# Reading an antibody interface on ribonuclease VapC

The target is ribonuclease VapC from the TACK group: MKISLVLDASAVAKWFVEEDESEEMRRIRDLHINGMVIIYIPSLLFVELSNALRYIGGLTPTDVINAIEALKILHLKVVSDLEVLDRAIEIAFNHSITVYDAVYVALARTTGSKLITYDKELLSKFSNIAGKASQIIKELSYTL

The starting antibody Fv, numbered sequentially along its heavy (H:) and light (L:) chains, is: VH: EVQLVESGGGLVQPGGSLRLSCAASEFTFSSLWMSWVRQAPGKGLEWVSVISNKGGTSYADSVKGRFTISRDNSKNTLYLQMNSLRAEDTGVYYCARIVFYALNYWGQGTLVTVSS VL: DIQMTQSPSSLSASVGDRVTITCQASQDIRIYVNWYQQKPGKAPKLLIFDAKILLTGVPSRFSASGSGTDFTFTISSLQPEDIATYYCHQFKNKPMTFGQGTRLEIK

The predicted pose of the binder on its target:
């Protein structure tokens, strides 16, 4: 069984704009390309990534379109938000987070995946499944 | 559309100095890494320097100690101060911005000629 | 420093031909290769990043592949407007480095 991961917009943005942990996020992408991990994303990610890249500043609409096309051709496992929405709503209410953020947590729980995120609230509230790329890479090195 | 316009090139004698400028428009300059790349006449591309959005710099060995990259985010301008110029510094100097860990937009270049 | 060795240095081909250019890195750079086109008298233009990802607006006759140390760039059916010099480029590590370039001509 391959190890499975869920990524949110804070993580995926690091593939396209150089920030702290961008190198670690590039290694996560390498693992996917080499068939070493399965990456699930909710369909919401495309919209949230587009918005995140828009607000970084400096990216043109063409740059954001190119980033979204690059994401599509990676052939990540896209899951409809509706498939996890009931669980996401429960998580959002129980932990006082947005439903948008809860979609990623719900997907991770449903698929038995670790969640890679840089959202401090998700990292603190879901520390047993959520981590930064640097942490997840260390865990994968121990088990791989 | 993204625009990068270089200026400040010209003829200079060996040992002289030039300051190149690159005016950026149609994007938020302060958010992105910027680079200078040069091309000697009839030759390939050679990386010169990079500056991060936070002001960190790095240089090719061939220019280290002689060239200084800088940015003025209030003017959306990238600079290259070139001192102690040598004949081998002759070429077209391009500014470029970095997205995707690539030089995704380039200016049209400014020619620097170092000759007696 | 990572050296990028590109071959051939020049290439002459007919319209409609399949053209292949190779680039070899002096050490493992995984997928961190970009490809640029420079038409005569113009600035370079990014075509491909991360070894195989085409920018929007780049014609589908262009493609690239590879990982590790060996990378290829292909034009499936050469067109007259493809006359240019092509460069591979790595930015896995500083200093970023370019291949020597491949000058492509139509015969």
């Amino acid at each position: 069984m391959k190890i499975s991961l869920v990524l949110d917009a804070s993580a995926v943005a690091k593939w396209f704009v150089e920030e702290d942990e961008s190198e670690e996020m590039r290694r996560i992408r390498d693992l996917h390309i080499n068939g070493m991990v399965i990456i699930y994303i909710p369909s919401l990610l495309f919209v949230e990534l587009s918005n995140a890249l828009r607000y970084i500043g400096g990216l043109t609409p063409t740059d954001v379109i190119n980033a979204i096309e690059a994401l599509k051709i990676l052939h990540l496992k896209v899951v409809s938000d509706l498939e996890v929405l009931d669980r996401a709503i429960e998580i959002a209410f129980n932990h006082s987070i947005t439903v948008y953020d809860a979609v990623y947590v719900a997907l991770a729980r449903t698929t038995g995946s670790k969640l890679i995120t840089y959202d401090k609230e998700l990292l603190s509230k879901f520390s047993n499944i959520a981590g930064k790329a640097s942490q997840i890479i260390k865990e994968l090195s121990y088990t791989l | 559309e993204v625009q990068l316009v270089e200026s400040g090139g010209g003829l200079v004698q060996p040992g002289g100095s030039l300051r190149l400028s690159c005016a950026a428009s149609e994007f938020t300059f302060s958010s992105l890494w910027m680079s200078w790349v040069r091309q000697a006449p009839g030759k390939g591309l050679e990386w010169v320097s990079v500056i991060s959005n936070k002001g960190g710099t790095s240089y090719a060995d061939s220019v280290k100690g002689r060239f200084t990259i800088s940015r003025d985010n209030s003017k959306n301008t990238l600079y290259l101060q070139m001192n102690s110029l040598r004949a081998e510094d002759t070429g077209v100097y391009y500014c470029a911005r970095i997205v995707f860990y690539a030089l995704n937009y380039w200016g049209q270049g400014t020619l620097v000629t170092v000759s007696s | 420093d990572i050296q990028m060795t590109q071959s051939p240095s020049s290439l002459s081909a007919s319209v409609g031909d399949r053209v292949t250019i190779t680039c070899q890195a002096s050490q493992d750079i995984r997928i961190y290769v970009n490809w640029y086109q420079q038409k005569p008298g113009k600035a370079p233009k990014l075509l491909i990043f991360d070894a195989k990802i085409l920018l929007t607006g780049v014609p589908s006759r262009f493609s690239a592949s590879g990982s590790g140390t060996d990378f290829t760039f292909t034009i499936s059916s050469l067109q007259p407007e493809d006359i240019a010099t092509y460069y591979c480029h790595q930015f896995k590590n500083k200093p970023m480095t370019f291949g020597q370039g491949t000058r492509l001509e139509i015969k």

Every structure and change in binding below is a computational prediction, unconfirmed by measurement.

## Contacts around Gly58 and Asn66

Q: In round 1, what do H:Leu32 to Phe, L:Asp50 to Glu and L:Thr56 to Glu do to target engagement?

A: They probably weaken it. In the parent sequence, the best design so far, H:Leu32 rests against the target's Gly58, L:Asp50 forms a salt bridge with Arg29, and L:Thr56 hydrogen-bonds to Asn66. All three replacements are larger and may fit poorly, but the variant has no reliable pose to check.

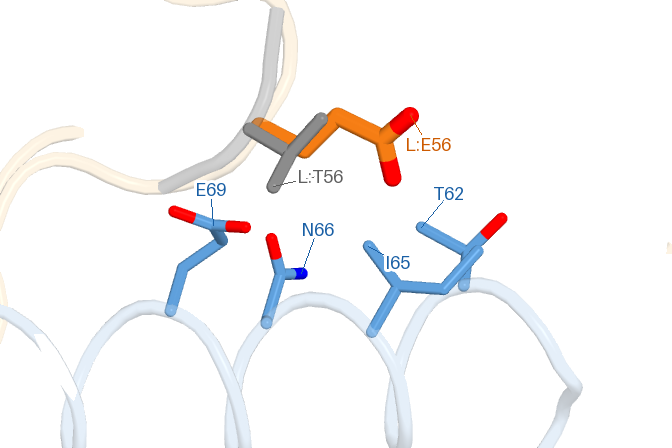
L:Thr56 to Glu, overlaid on the parent's pose, with the old side chain gray, the new one orange and target Thr62, Ile65, Asn66 and Glu69 blue. Each close-up shows one of several predicted models, with close polar atoms joined by dashes; a bond that most other predictions lack is treated as absent in the text.

Q: Can round 2's variant, with H:Thr28 to Val, H:Arg97 to Ile and L:Tyr32 to Val, out-bind the parent sequence?

A: No, it is predicted to fall short. H:Thr28 and H:Arg97 hydrogen-bond to the Gly58 backbone, H:Arg97 also pairs with Asp63, and L:Tyr32 hydrogen-bonds to Asp30. Hydrocarbon side chains cannot make such bonds, a plausible explanation, although the new pose is uncertain.

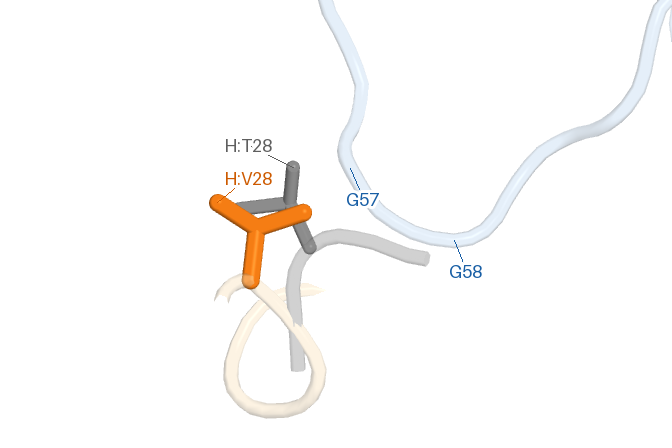
H:Thr28 to Val beside target Gly57 and Gly58.

Q: How does round 3's H:Phe100 to Leu alter the interaction?

A: The modelled interaction is diminished. This CDR-H3 residue lies against Phe16, Asn66 and Ala67 and shares a backbone hydrogen bond with Phe16. Leucine yields no dependable pose, suggesting that the site needs the broad ring as well as hydrophobicity.

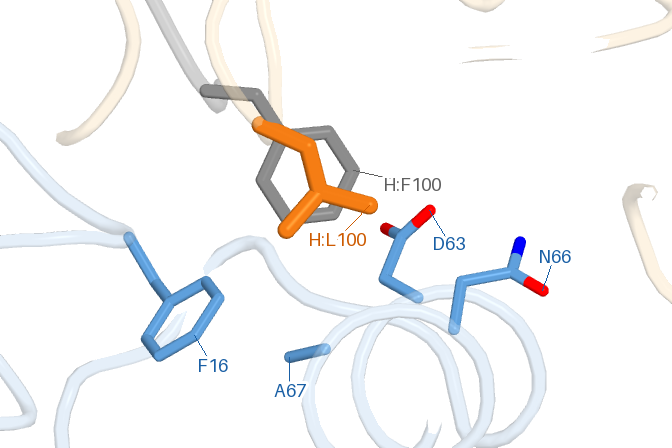
H:Phe100 to Leu among target Phe16, Asp63, Asn66 and Ala67.

## The light chain and CDR-H3 against the helices

Q: What is the binding outcome of round 4's L:Arg30 to Gly?

A: Predicted binding improves, and the mutation joins the parent sequence. The CDR-L1 arginine forms a salt bridge with Asp30, whereas glycine makes no lasting contact. L:Lys92 takes over that pairing, H:Trp33 gains a hydrogen bond to the Glu18 backbone, and H:Ser31 packs against Ile56. Removing the long side chain may let the antibody settle better.

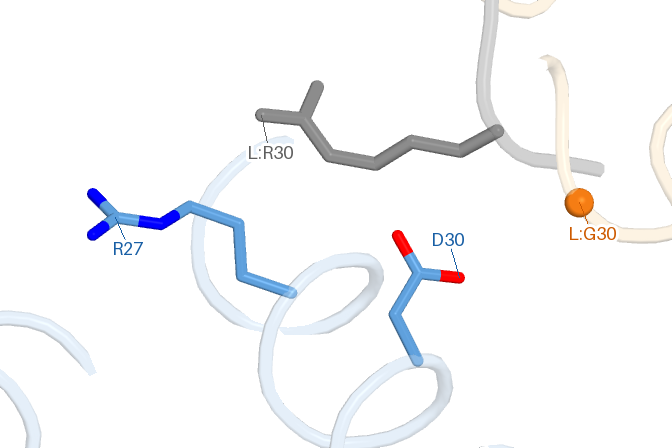
L:Arg30 to Gly near target Arg27 and Asp30.

Q: Is round 5's L:Phe49 to Val harmful or helpful?

A: Very harmful, the prediction suggests. Although it belongs to the framework, L:Phe49 covers Asn66 and Ala70. Valine is probably too short to span them, and the complex cannot be modelled with confidence.

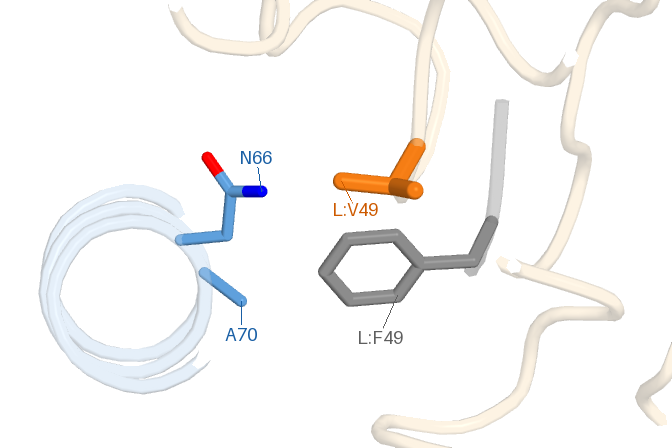
L:Phe49 to Val beside target Asn66 and Ala70.

Q: What happens to engagement in round 6, with H:Tyr101 to Trp, L:Ile31 to Leu and L:Asp50 to Tyr?

A: It probably becomes much weaker. H:Tyr101 sits among Trp15, Glu18, Ser22 and Arg26, hydrogen-bonding to Ser22 and the Lys14 backbone. L:Ile31 touches Ile33, and L:Asp50 pairs with Arg29. Added bulk and lost charge are both suspects, and no trustworthy pose emerges.

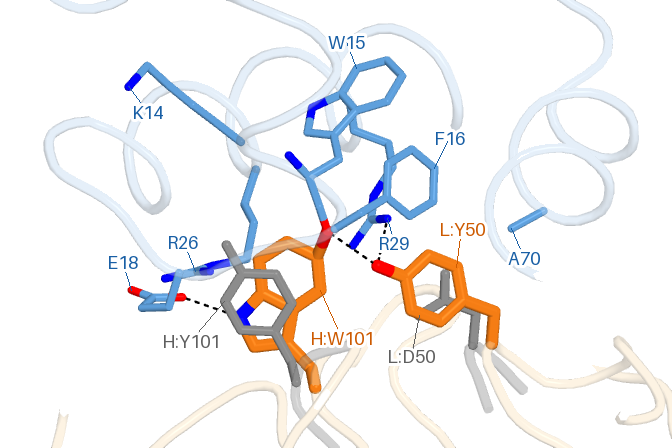
H:Tyr101 to Trp and L:Asp50 to Tyr with target Lys14, Trp15, Phe16, Glu18, Arg26, Arg29 and Ala70.

Q: Can L:Asp50 to Tyr, L:Leu54 to His and L:Lys92 to Asn beat the parent sequence in round 7?

A: No, they are expected to fall far short. L:Leu54 only grazes Asn66, but the other two mutations remove the charges that pair with Arg29 and Asp30. That may be the cost, though the pose is unresolved and no mutation is isolated.

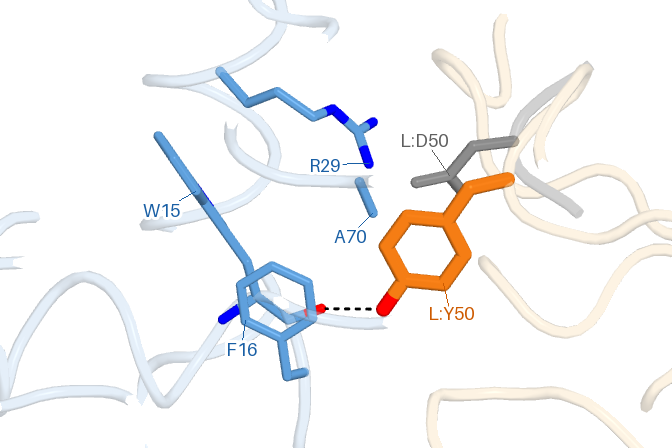
L:Asp50 to Tyr near target Trp15, Phe16, Arg29 and Ala70.

Q: How does H:Phe100 to Val change the interaction in round 8?

A: The computed interaction is greatly diminished, with no convincing pose. The parent's ring contacts Phe16, Asp63, Asn66 and Ala67. Valine, like leucine earlier, presumably leaves too much of this space empty.

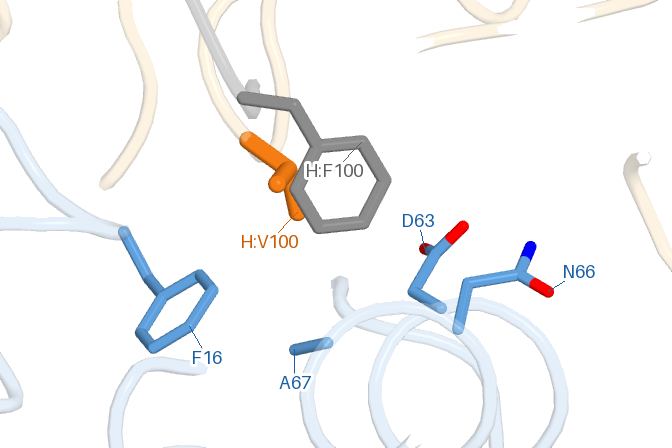
H:Phe100 to Val among target Phe16, Asp63, Asn66 and Ala67.

## Polar anchors at Asp63 and Arg26

Q: How does binding fare in round 9, with H:Leu32 to Ile, H:Arg97 to Val and L:Tyr32 to Asn?

A: Predicted binding is severely impaired. H:Leu32 meets Gly58, H:Arg97 links Gly58 and Asp63, and L:Tyr32 hydrogen-bonds to Arg26, Arg29 and Asp30. Valine has no charge, and asparagine lacks tyrosine's reach. Either could matter, but the new contacts cannot be established.

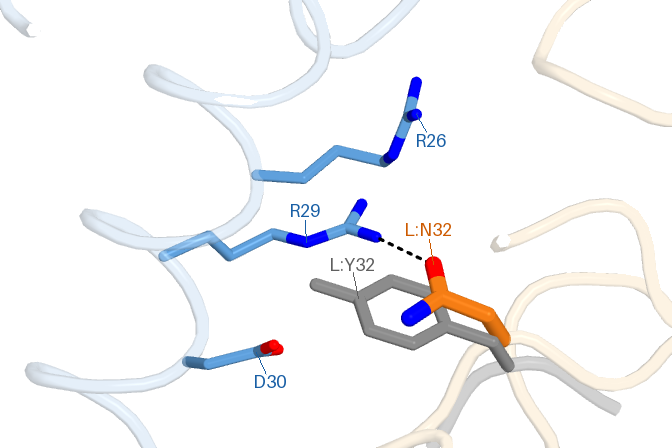
L:Tyr32 to Asn facing target Arg26, Arg29 and Asp30.

Q: Are round 10's H:Leu32 to Phe, H:Asn104 to Gly and L:Phe91 to Met harmful or helpful?

A: Strongly harmful in the model, which finds no secure pose. Glycine cannot supply H:Asn104's side-chain hydrogen bond to Asp63, and phenylalanine may crowd Gly58. L:Phe91 bonds to Arg26 through its backbone, so methionine's effect is harder to infer.

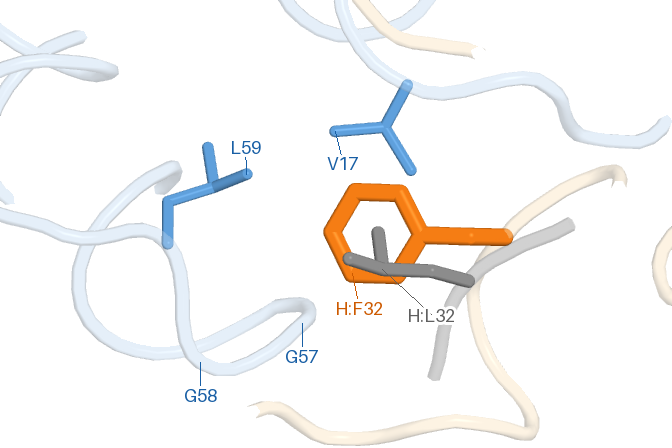
H:Leu32 to Phe near target Val17, Gly57, Gly58 and Leu59.

## The surface around Val17, Glu18 and Arg26

Q: What does round 11's H:Tyr101 to His mean for engagement?

A: Probably much stronger engagement, and this becomes the parent sequence. Tyrosine's contacts with Lys14, Trp15 and Ser22 give way to histidine's hydrogen bonds with Glu18 and Arg26. The smaller ring can both donate and accept, which likely suits these oppositely charged neighbours. Elsewhere, H:Leu32 shifts from Gly58 to Val17 and L:Leu55 meets Asn66, while packing on Ile56 and Gly57 is lost.

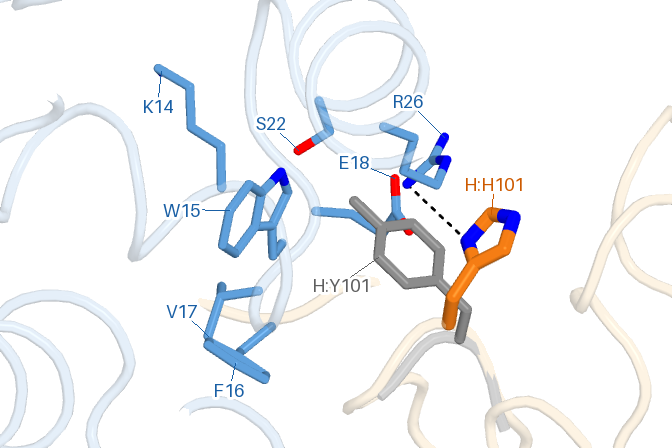
H:Tyr101 to His with target Lys14, Trp15, Phe16, Val17, Glu18, Ser22 and Arg26.

Q: Can round 12's H:Val99 to Leu, L:Lys52 to Ser and L:Lys92 to Arg out-bind the parent sequence?

A: No, the variant is predicted to fall short. Leucine adds Val17 and Asp63 to valine's contact with Leu59. Arginine pairs with Asp30, which L:Lys92 no longer holds steadily, and serine gives up a marginal touch on Ile73. These contacts, mostly gains, do not explain the decline.

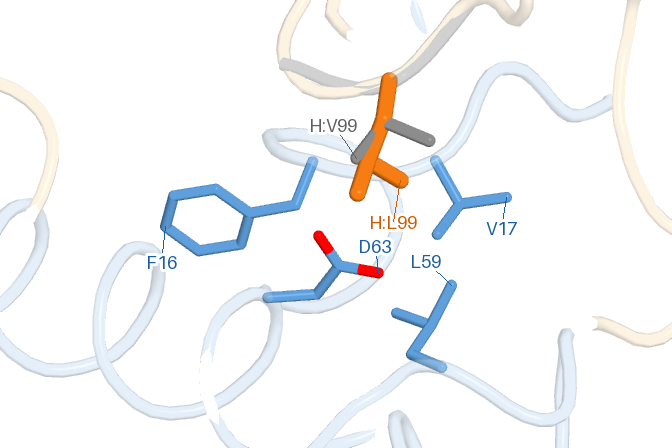
H:Val99 to Leu near target Phe16, Val17, Leu59 and Asp63.

Q: How do H:Val99 to Leu, L:Tyr32 to Glu and L:Asn93 to Gly alter the interaction in round 13?

A: They leave the modelled interaction essentially unaltered, so the parent sequence stays. Leucine again reaches Val17, Leu59 and Asp63, and L:93 remains out of steady contact. Glutamate trades tyrosine's hydrogen bonds for a salt bridge with Arg26, but sits near the like-charged Asp30, which L:Lys92 again engages. Gains and costs may cancel.

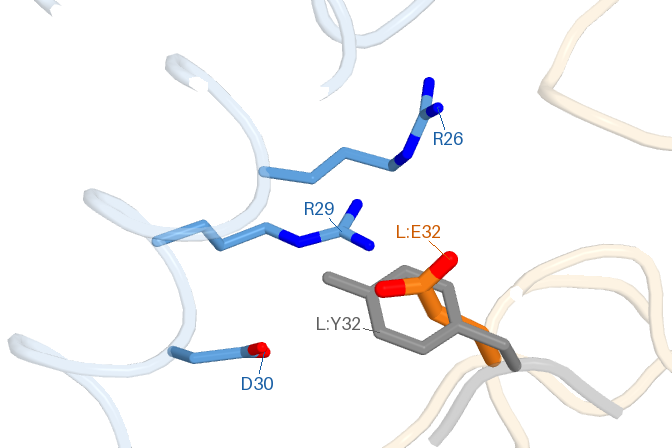
L:Tyr32 to Glu facing target Arg26, Arg29 and Asp30.

Q: What is the binding outcome of round 14's L:Tyr32 to Glu, L:Ile53 to Thr and L:Pro95 to Arg?

A: Predicted binding improves, and all three are kept. Glutamate again replaces tyrosine's hydrogen bonds with an Arg26 salt bridge, still close to Asp30. Threonine keeps isoleucine's contacts with Ala70 and Ile73, and neither residue at L:95 steadily touches the target. L:Ile31 gains packing on Arg29 and Ile33, and L:Phe49 on Asn66, while H:Leu32 and L:Leu55 lose contacts. No single mutation can take the credit.

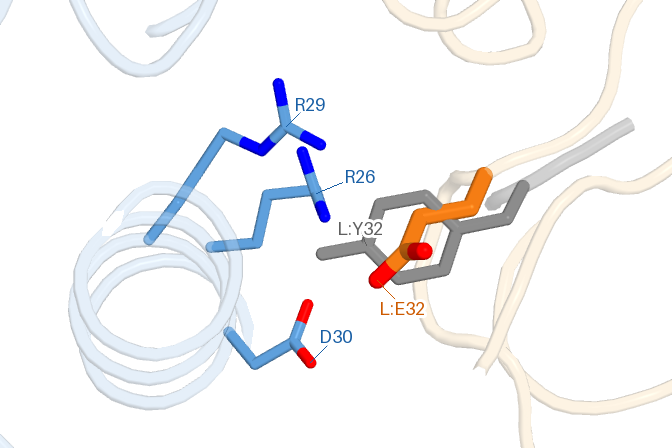
L:Tyr32 to Glu beside target Arg26, Arg29 and Asp30.

## What VapC wants from a binder

The best design overall carries H:Tyr101 to His, L:Arg30 to Gly, L:Tyr32 to Glu, L:Ile53 to Thr and L:Pro95 to Arg. It has a confidently modelled interface and is predicted to bind far better than the start.

Its sequence is: VH: EVQLVESGGGLVQPGGSLRLSCAASEFTFSSLWMSWVRQAPGKGLEWVSVISNKGGTSYADSVKGRFTISRDNSKNTLYLQMNSLRAEDTGVYYCARIVFHALNYWGQGTLVTVSS VL: DIQMTQSPSSLSASVGDRVTITCQASQDIGIEVNWYQQKPGKAPKLLIFDAKTLLTGVPSRFSASGSGTDFTFTISSLQPEDIATYYCHQFKNKRMTFGQGTRLEIK

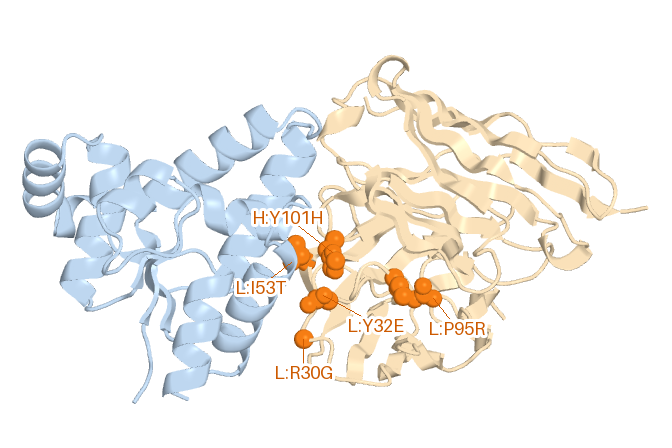
The final complex, with the target pale blue, the binder pale orange and side chains that differ from the start as orange spheres.

The clearest evidence comes from single mutations. The predictions favor phenylalanine at H:100 against Phe16, Asn66 and Ala67, and at L:49 over Asn66 and Ala70. They also favor compact, polar histidine at H:101 between Glu18 and Arg26, and glycine over arginine at L:30.

More tentatively, since these positions changed only in groups, they favor keeping positive H:Arg97 and polar H:Asn104 at Asp63, negative L:Asp50 at Arg29, and L:Thr56 hydrogen-bonded to Asn66. Facing Arg26, L:32 accommodates tyrosine or glutamate.

The predictions argue against replacing either phenylalanine with a smaller aliphatic residue, or stripping the charges that meet Asp63 and Arg29. Extra contacts alone are a poor guide, since neither variant with the farther-reaching H:Leu99 improves on its parent.